# Fitting a helical minibinder to a polyprenyl synthetase family protein

The site on this *Streptomyces* polyprenyl synthetase family protein posed a problem of mixed chemistry. Its helices presented leucines and methionines alongside glycines, hydroxyl groups and charges, so a binder had to cover greasy surface without leaving buried polar groups unpaired. All structures and outcomes here came from computational prediction, and none was measured at the bench.

Target sequence: MFDLGWSGEGLAGQGGLAEDAPPAFLKVEPAGADDRWCDGMAILSGDYTMIRASGLLAQLGRREALLLADLGCLMAEGMVAEMLERFDVDRSEEAALAVVTNKTATLMSGSCAVGDLQGCRDDACIDAMLDFGRHFGIGYQLLDDLLDLTATAEQLGKPVGNDIREGIYTLPLLRAQQRDPALCPLLRPEITDAEIAEVLGRVRTGEAVEKVLPLVAQHVDQAVTTSVRPTAPAPVPVSQQRSRTSPAPSSPAGP

Starting binder, 63 residues: SFMDSFLKSSVESVEKSLDSDDESEESIREDAFAMFYASFYLRQNGLSGKEGKRLLIRVIEKR

This is the structural model for those sequences.
Amino acid sequence: MFDLGWSGEGLAGQGGLAEDAPPAFLKVEPAGADDRWCDGMAILSGDYTMIRASGLLAQLGRREALLLADLGCLMAEGMVAEMLERFDVDRSEEAALAVVTNKTATLMSGSCAVGDLQGCRDDACIDAMLDFGRHFGIGYQLLDDLLDLTATAEQLGKPVGNDIREGIYTLPLLRAQQRDPALCPLLRPEITDAEIAEVLGRVRTGEAVEKVLPLVAQHVDQAVTTSVRPTAPAPVPVSQQRSRTSPAPSSPAGP
Amino acid sequence: SFMDSFLKSSVESVEKSLDSDDESEESIREDAFAMFYASFYLRQNGLSGKEGKRLLIRVIEKR
Repeated sequence: MFDLGWSGEGLAGQGGLAEDAPPAFLKVEPAGADDRWCDGMAILSGDYTMIRASGLLAQLGRREALLLADLGCLMAEGMVAEMLERFDVDRSEEAALAVVTNKTATLMSGSCAVGDLQGCRDDACIDAMLDFGRHFGIGYQLLDDLLDLTATAEQLGKPVGNDIREGIYTLPLLRAQQRDPALCPLLRPEITDAEIAEVLGRVRTGEAVEKVLPLVAQHVDQAVTTSVRPTAPAPVPVSQQRSRTSPAPSSPAGP
Repeated sequence: SFMDSFLKSSVESVEKSLDSDDESEESIREDAFAMFYASFYLRQNGLSGKEGKRLLIRVIEKR
């Protein structure tokens, strides 16, 4: 019975749930392989923790609550899109960049904005920190994606090609596939470790590095300059409902 | 990956804050964001049963 509000002692105690004994399920040691604990309980643990965060935000005020709600929606949208786009050799570069933006850059954006909320409460300052974190996060994640394809296992400290194995076809891989169509038949759920090694070898001899590094540099430069000049290309389509950041990021100063 | 490392560090931040009695607005804000990011780590990785259970107990007890 998990009718928790009335089956526990918390509501009857009048002192709030934090003063009551933990729910009985917390006293149970995970069984053997932990498989049931990992699947269902991982989801529920994340949900519980998110709800607790919302309670803390209610103590701070509307501004913090709205910021985290917007960030959470963007991150969730990115995770959903990534899941739906797994093993899709026809994934567009725009779709891949949108996932990078929503899933990872949003995380950096929020971290930068939180630090600024303690020091500067001006909306323009908060929006500037959201933009800084977004561009830095995009650049960092694109570089991380590139290294997953081009670095050796020794350089990574882990096995190579994990994105390929999971069917996550990142921007550098999509660009490599456009130039080397022989990669396409290999990119499928049944891909073997030997085929992953073949894909990585072809990517290293191609132009993927040369085509992606300028985009990384563009976003890092955009993060650093914070210029008010409106010539920068629009960031990857982040929904207008996602953030109240500036309408367009600044572009870097040219030579 | 960078995202996994960042989210994992948020779990550690939650554990640290659970040992603190600081109820300042700054502490509450840091705790809220740490729990927010930790929630994504928990959903994605499912922490092994022992680690996940320990964290969840700590979060429940802080309430």

Each mutant was built from and compared with the template, the best design at that point. Mutations always refer to the binder.

## 1. F2→T and L56→Q

F2, in helix 1, lay against target T104, M108 and Y140, while binder L56, in helix 3, touched target S45 and Y48. The pair appeared to impair predicted binding.

T2 kept Y140 and hydrogen-bonded to target D144 but lost T104 and M108, and Q56 lost Y48. The new bond probably could not repay the lost packing, though neither mutation was tested alone.

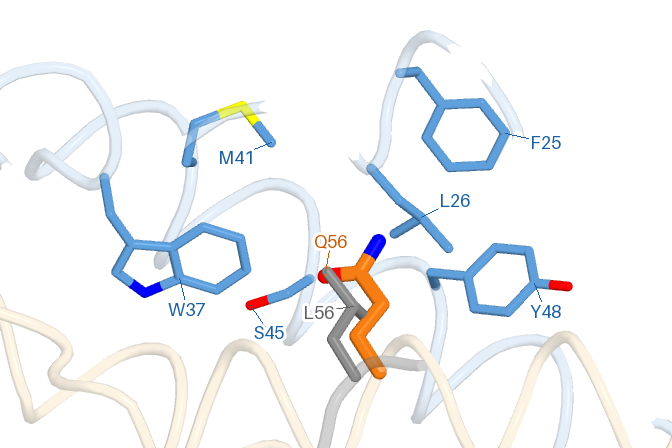
L56→Q near target S45 and Y48, with the old side chain gray, the new one orange and target residues blue. These views use one predicted model apiece and draw its polar contacts as dashes; the text follows the consensus of the predictions, so the two can differ.

## 2. E25→N and R43→A

In helix 2, E25 touched target L60, and R43 rested on target I43 and G46 while forming a salt bridge with D47. According to the prediction, this mutant bound far worse than the template.

It could not be placed reliably on the target, so no contacts explained the result. Removing the packing and polar reach of R43 was one plausible cause.

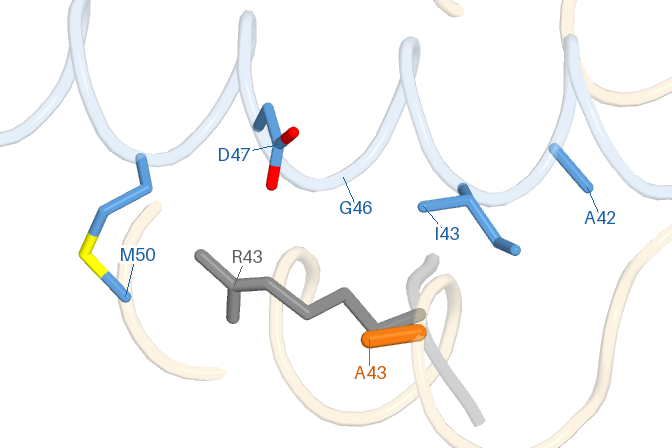
R43→A beside target I43, G46 and D47.

## 3. S39→M

S39, in helix 2, sat against target G46, T49 and M50. Judged against the template, the mutant's predicted hold was far looser.

No dependable binding arrangement emerged. The helices probably approached too closely here to admit methionine's longer side chain.

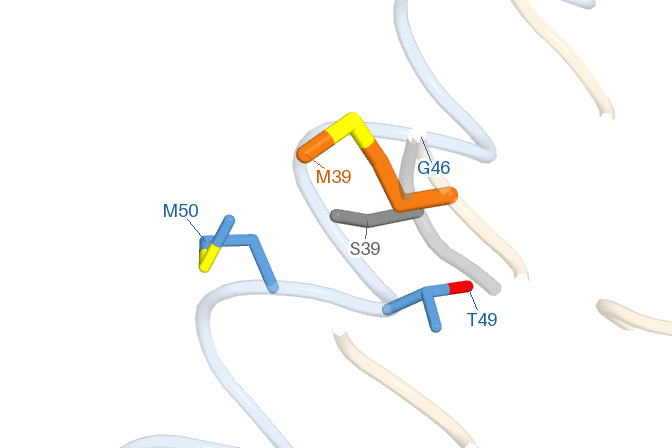
S39→M with target G46, T49 and M50.

## 4. R29→Y and R43→L

R29, in helix 2, lay across target L60, V114, L117 and Q118 and paired with E64, as R43 did with target D47. Replacing both arginines appeared to weaken modelled binding.

Y29 hydrogen-bonded to E64 but lost V114 and Q118, while L43 kept only target I43 and G46. Both salt bridges disappeared, and a new one between binder E25 and target R121 apparently did not compensate. Either mutation could have carried the cost.

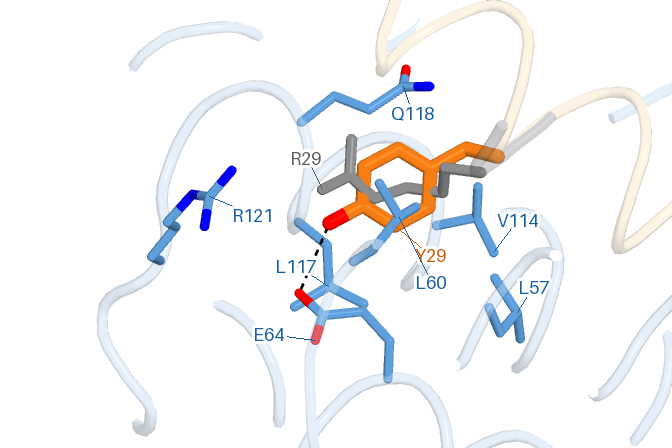
R29→Y among target L60, E64, V114, L117 and Q118.

## 5. M3→Y and V59→L

M3, in helix 1, touched target K103. V59, in helix 3, met target Y48 and R52, and its backbone hydrogen-bonded to R52. The mutant was predicted to bind far better, and it became the template.

Y3 spread over target K103, T104 and L107. L59 shifted onto target T49 and retained the backbone bond. Broader coverage by the aromatic ring was a likely contributor, but the credit could not be divided.

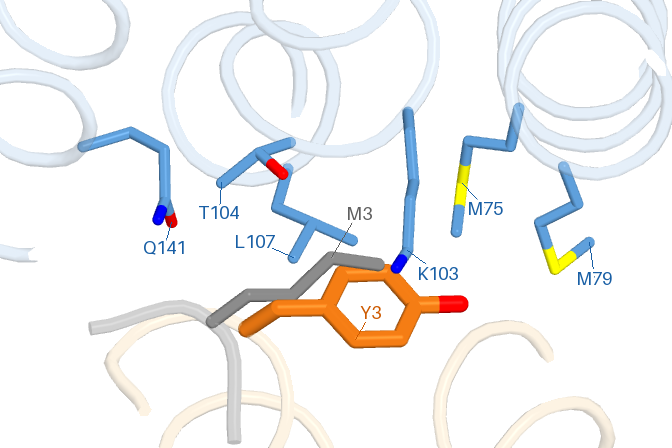
M3→Y near target K103, T104 and L107.

## 6. N45→G

N45, in the loop after helix 2, had no lasting contact with the target. Against the template, the mutant's computed hold was firmer, and G45 was carried forward.

G45 only grazed target A42. Binder L42 and K53 regained packing against target G46 and L26, respectively, while binder L47 left target M41 and R43 lost a hydrogen bond to the G46 backbone. These exchanges offered no clear explanation, although glycine's backbone freedom may have eased the turn.

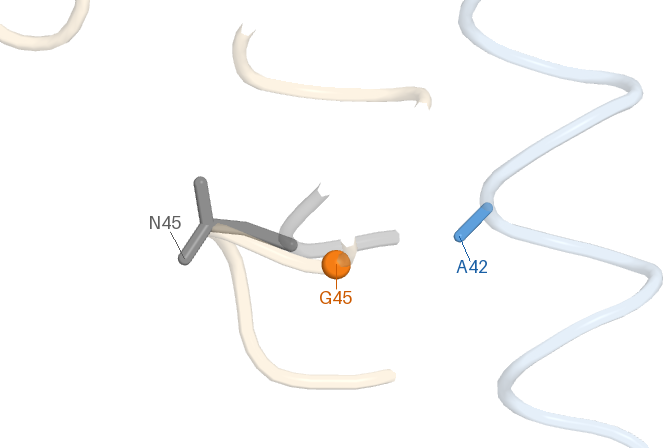
N45→G next to target A42.

## 7. M35→W and K53→L

M35, in helix 2, touched target T49, R52, A53 and L56. K53, in helix 3, hydrogen-bonded to the backbone of target L26 and V28. The mutations appeared to have no effect on predicted binding and were not kept.

W35 lost T49, and L53 exchanged the backbone bonds for packing against target M41. New nonpolar contact may have balanced the losses.

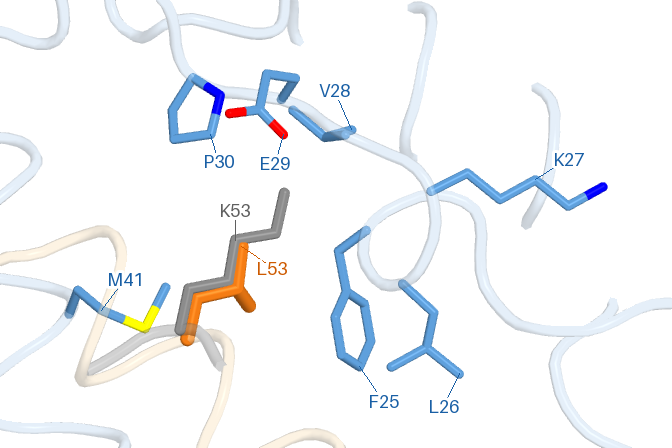
K53→L with target L26, V28 and M41.

## 8. M35→W and F40→W

M35, beside target T49, R52, A53 and L56, was now changed together with F40, which met target M50, M75 and M79 from the same helix. By the prediction, this mutant bound about as well as the template, which stayed in place.

W35 again lost T49, while W40 added target G72 and A76. The methionine-rich patch seemed to have room for a larger ring without clearly rewarding it.

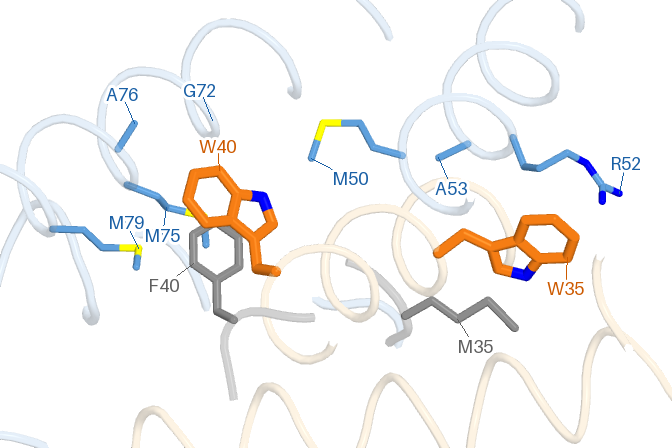
F40→W and M35→W among target M50, R52, A53, M75 and M79.

## 9. L7→R

L7, in helix 1, leaned on target L107. Relative to the template, the mutant's modelled hold was much looser.

R7 scarcely reached L107, and hydrogen bonds from binder F2 to target D144 and binder R29 to target Q118 vanished. A charge in this hydrophobic cluster probably disturbed how the binder's helices sat.

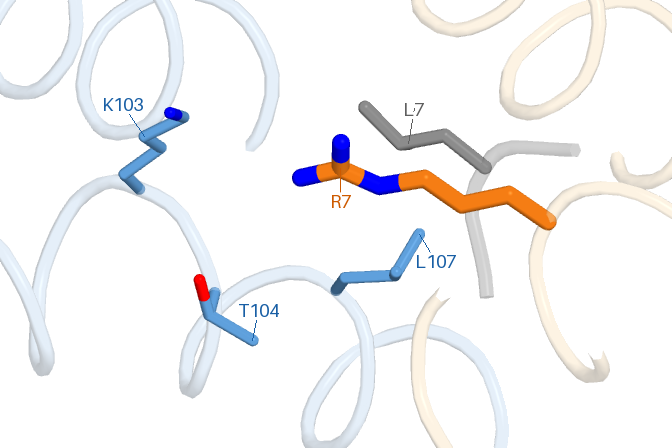
L7→R near target K103, T104 and L107.

## 10. R29→F and E30→D

Besides its packing, R29 made a salt bridge with target E64 and a hydrogen bond to target Q118, which neighbouring E30 only brushed. The pair appeared to impair computed binding.

F29 covered the same residues as arginine but made neither polar bond, and D30 remained marginal. Together with mutant 4, this suggested that an aromatic ring could not replace arginine's charge, although position 29 was never changed alone.

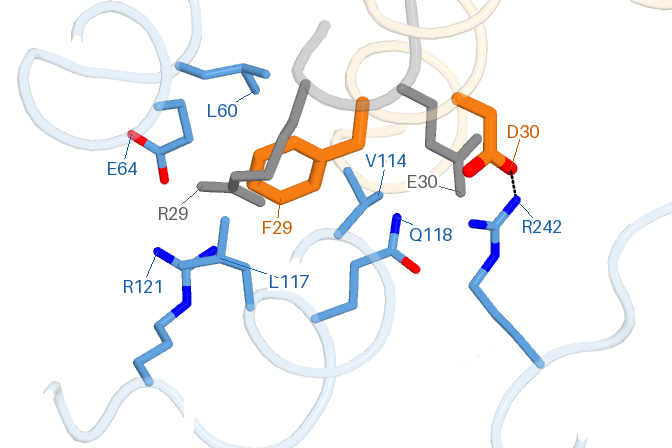
R29→F and E30→D with target L60, E64, V114 and Q118.

## 11. R43→H

R43 touched target I43 and G46 and paired with D47. The prediction had this mutant binding no differently from the template, so arginine stayed.

H43 preserved the packing and hydrogen-bonded to both the side chain and backbone of D47. Hydrogen bonds could apparently stand in for the salt bridge, an option that alanine and leucine side chains lacked.

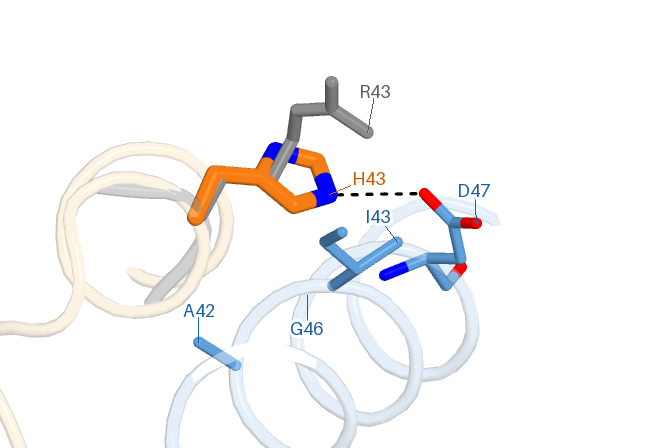
R43→H beside target I43, G46 and D47.

## 12. K53→H and L59→E

K53 bonded to the backbone of target L26 and V28. In this template, L59 rested on target Y48, with its backbone bonded to R52. The mutant's predicted hold was neither firmer nor looser, and the template stood.

H53 kept the L26 bond and added packing against target V28 and W37. E59 retained Y48 and R52 and hydrogen-bonded to target T49. Both positions seemed to accept alternative ways of making contact.

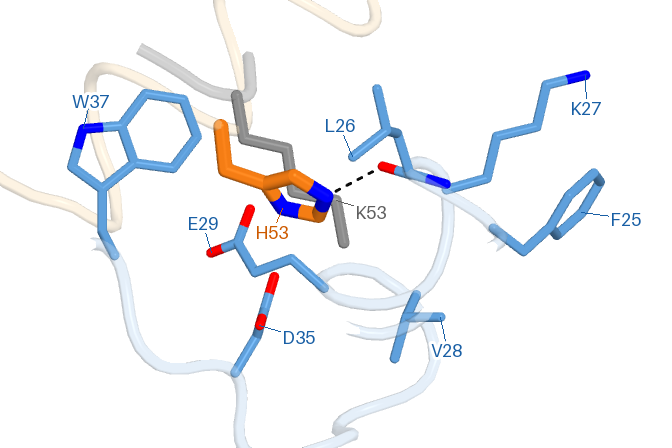
K53→H near target L26, V28 and W37.

## 13. F36→H and L56→A

F36, in helix 2, nestled among target M50, L68 and G72, and binder L56 touched target S45 and Y48. These mutations appeared to reduce predicted binding.

H36 hydrogen-bonded to the L68 backbone but lost G72, and A56 lost Y48, as Q56 had. A polar ring in greasy surroundings, the shortened side chain at 56, or both could have been responsible.

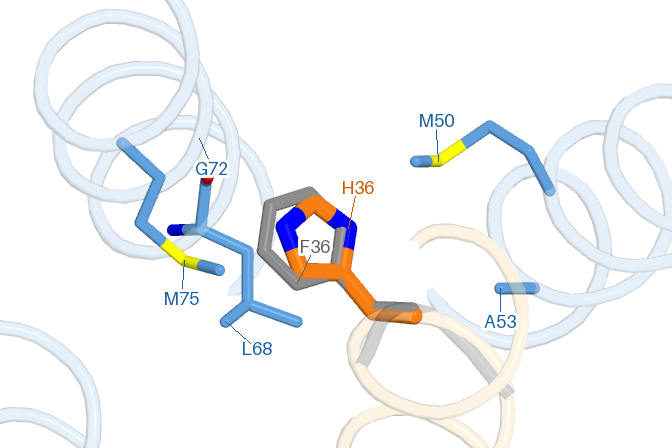
F36→H among target M50, L68 and G72.

## 14. L59→F

L59 met target Y48 with its side chain and R52 with its backbone. According to the prediction, the mutant bound much like the template, and leucine was retained.

F59 added packing against target T49 and R52, but binder I60 lost Y48 and binder R63 lost R52. The ring may simply have taken over its neighbours' contacts.

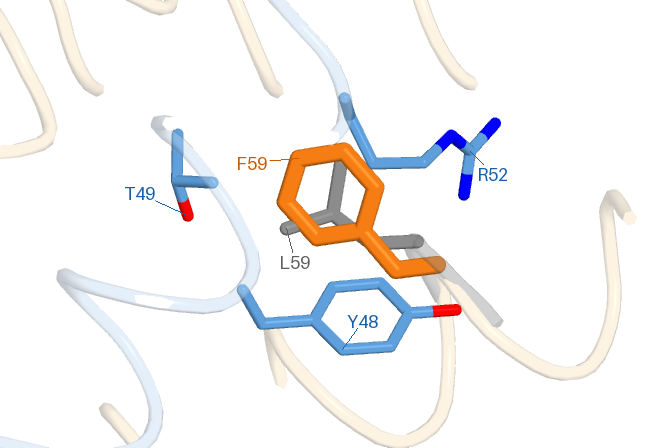
L59→F with target Y48, T49 and R52.

## 15. L59→R and R63→E

L59 lay on target Y48, and the binder's terminal R63 touched target R52. Judged against the template, the mutant's computed hold was far looser.

E63 formed a salt bridge with R52, but R59 moved to target L56, abandoning Y48 and the backbone bond to R52. Binder M35, Y37 and L56 also lost contacts. Arginine near the positive R52 may have displaced this end of the binder, though E63 could have contributed.

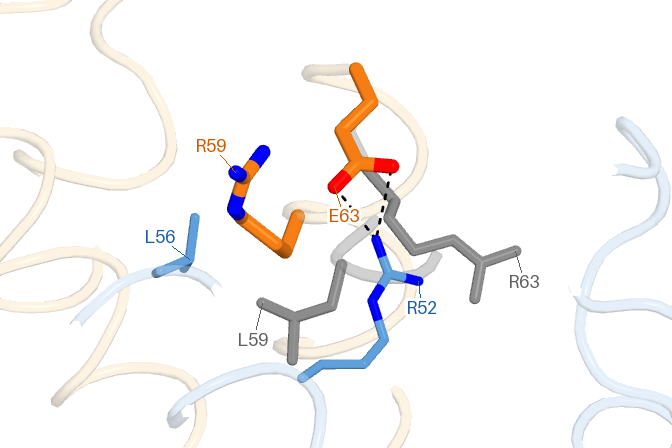
R63→E and L59→R near target R52 and L56, with the old binder laid onto the new pose.

## What the predictions favored

The best design overall was mutant 6, carrying M3→Y, V59→L and N45→G. It was predicted to bind far better than the start, with a confidently modelled interface.

Final sequence: SFYDSFLKSSVESVEKSLDSDDESEESIREDAFAMFYASFYLRQGGLSGKEGKRLLIRLIEKR

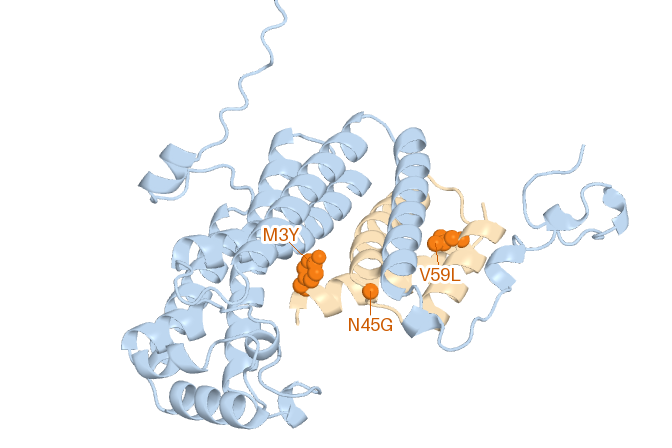
The final complex, with the target pale blue, the binder pale orange and side chains that differ from the start as orange spheres.

The predictions favored a hydrophobic face on helix 2, with binder F33, F36, Y37 and F40 against the target's leucines and methionines, and a small residue at 39. Polar partners flanked that face: arginine at 29 for target E64, and arginine or histidine at 43 for target D47. Aromatics at 2 and 3 and leucine at 7 covered the region around target T104 and L107, leucine at 56 reached target Y48, and glycine suited loop position 45. Preferences at 2, 3, 29, 36 and 56 rested on paired mutations and were less certain.

Binder positions 35, 40, 53 and 59 tolerated some substitution. The predictions argued most strongly against bulk at 39, positive charge at 7, and the combinations E25→N with R43→A and L59→R with R63→E. A new hydrogen bond or salt bridge seldom made up for lost packing.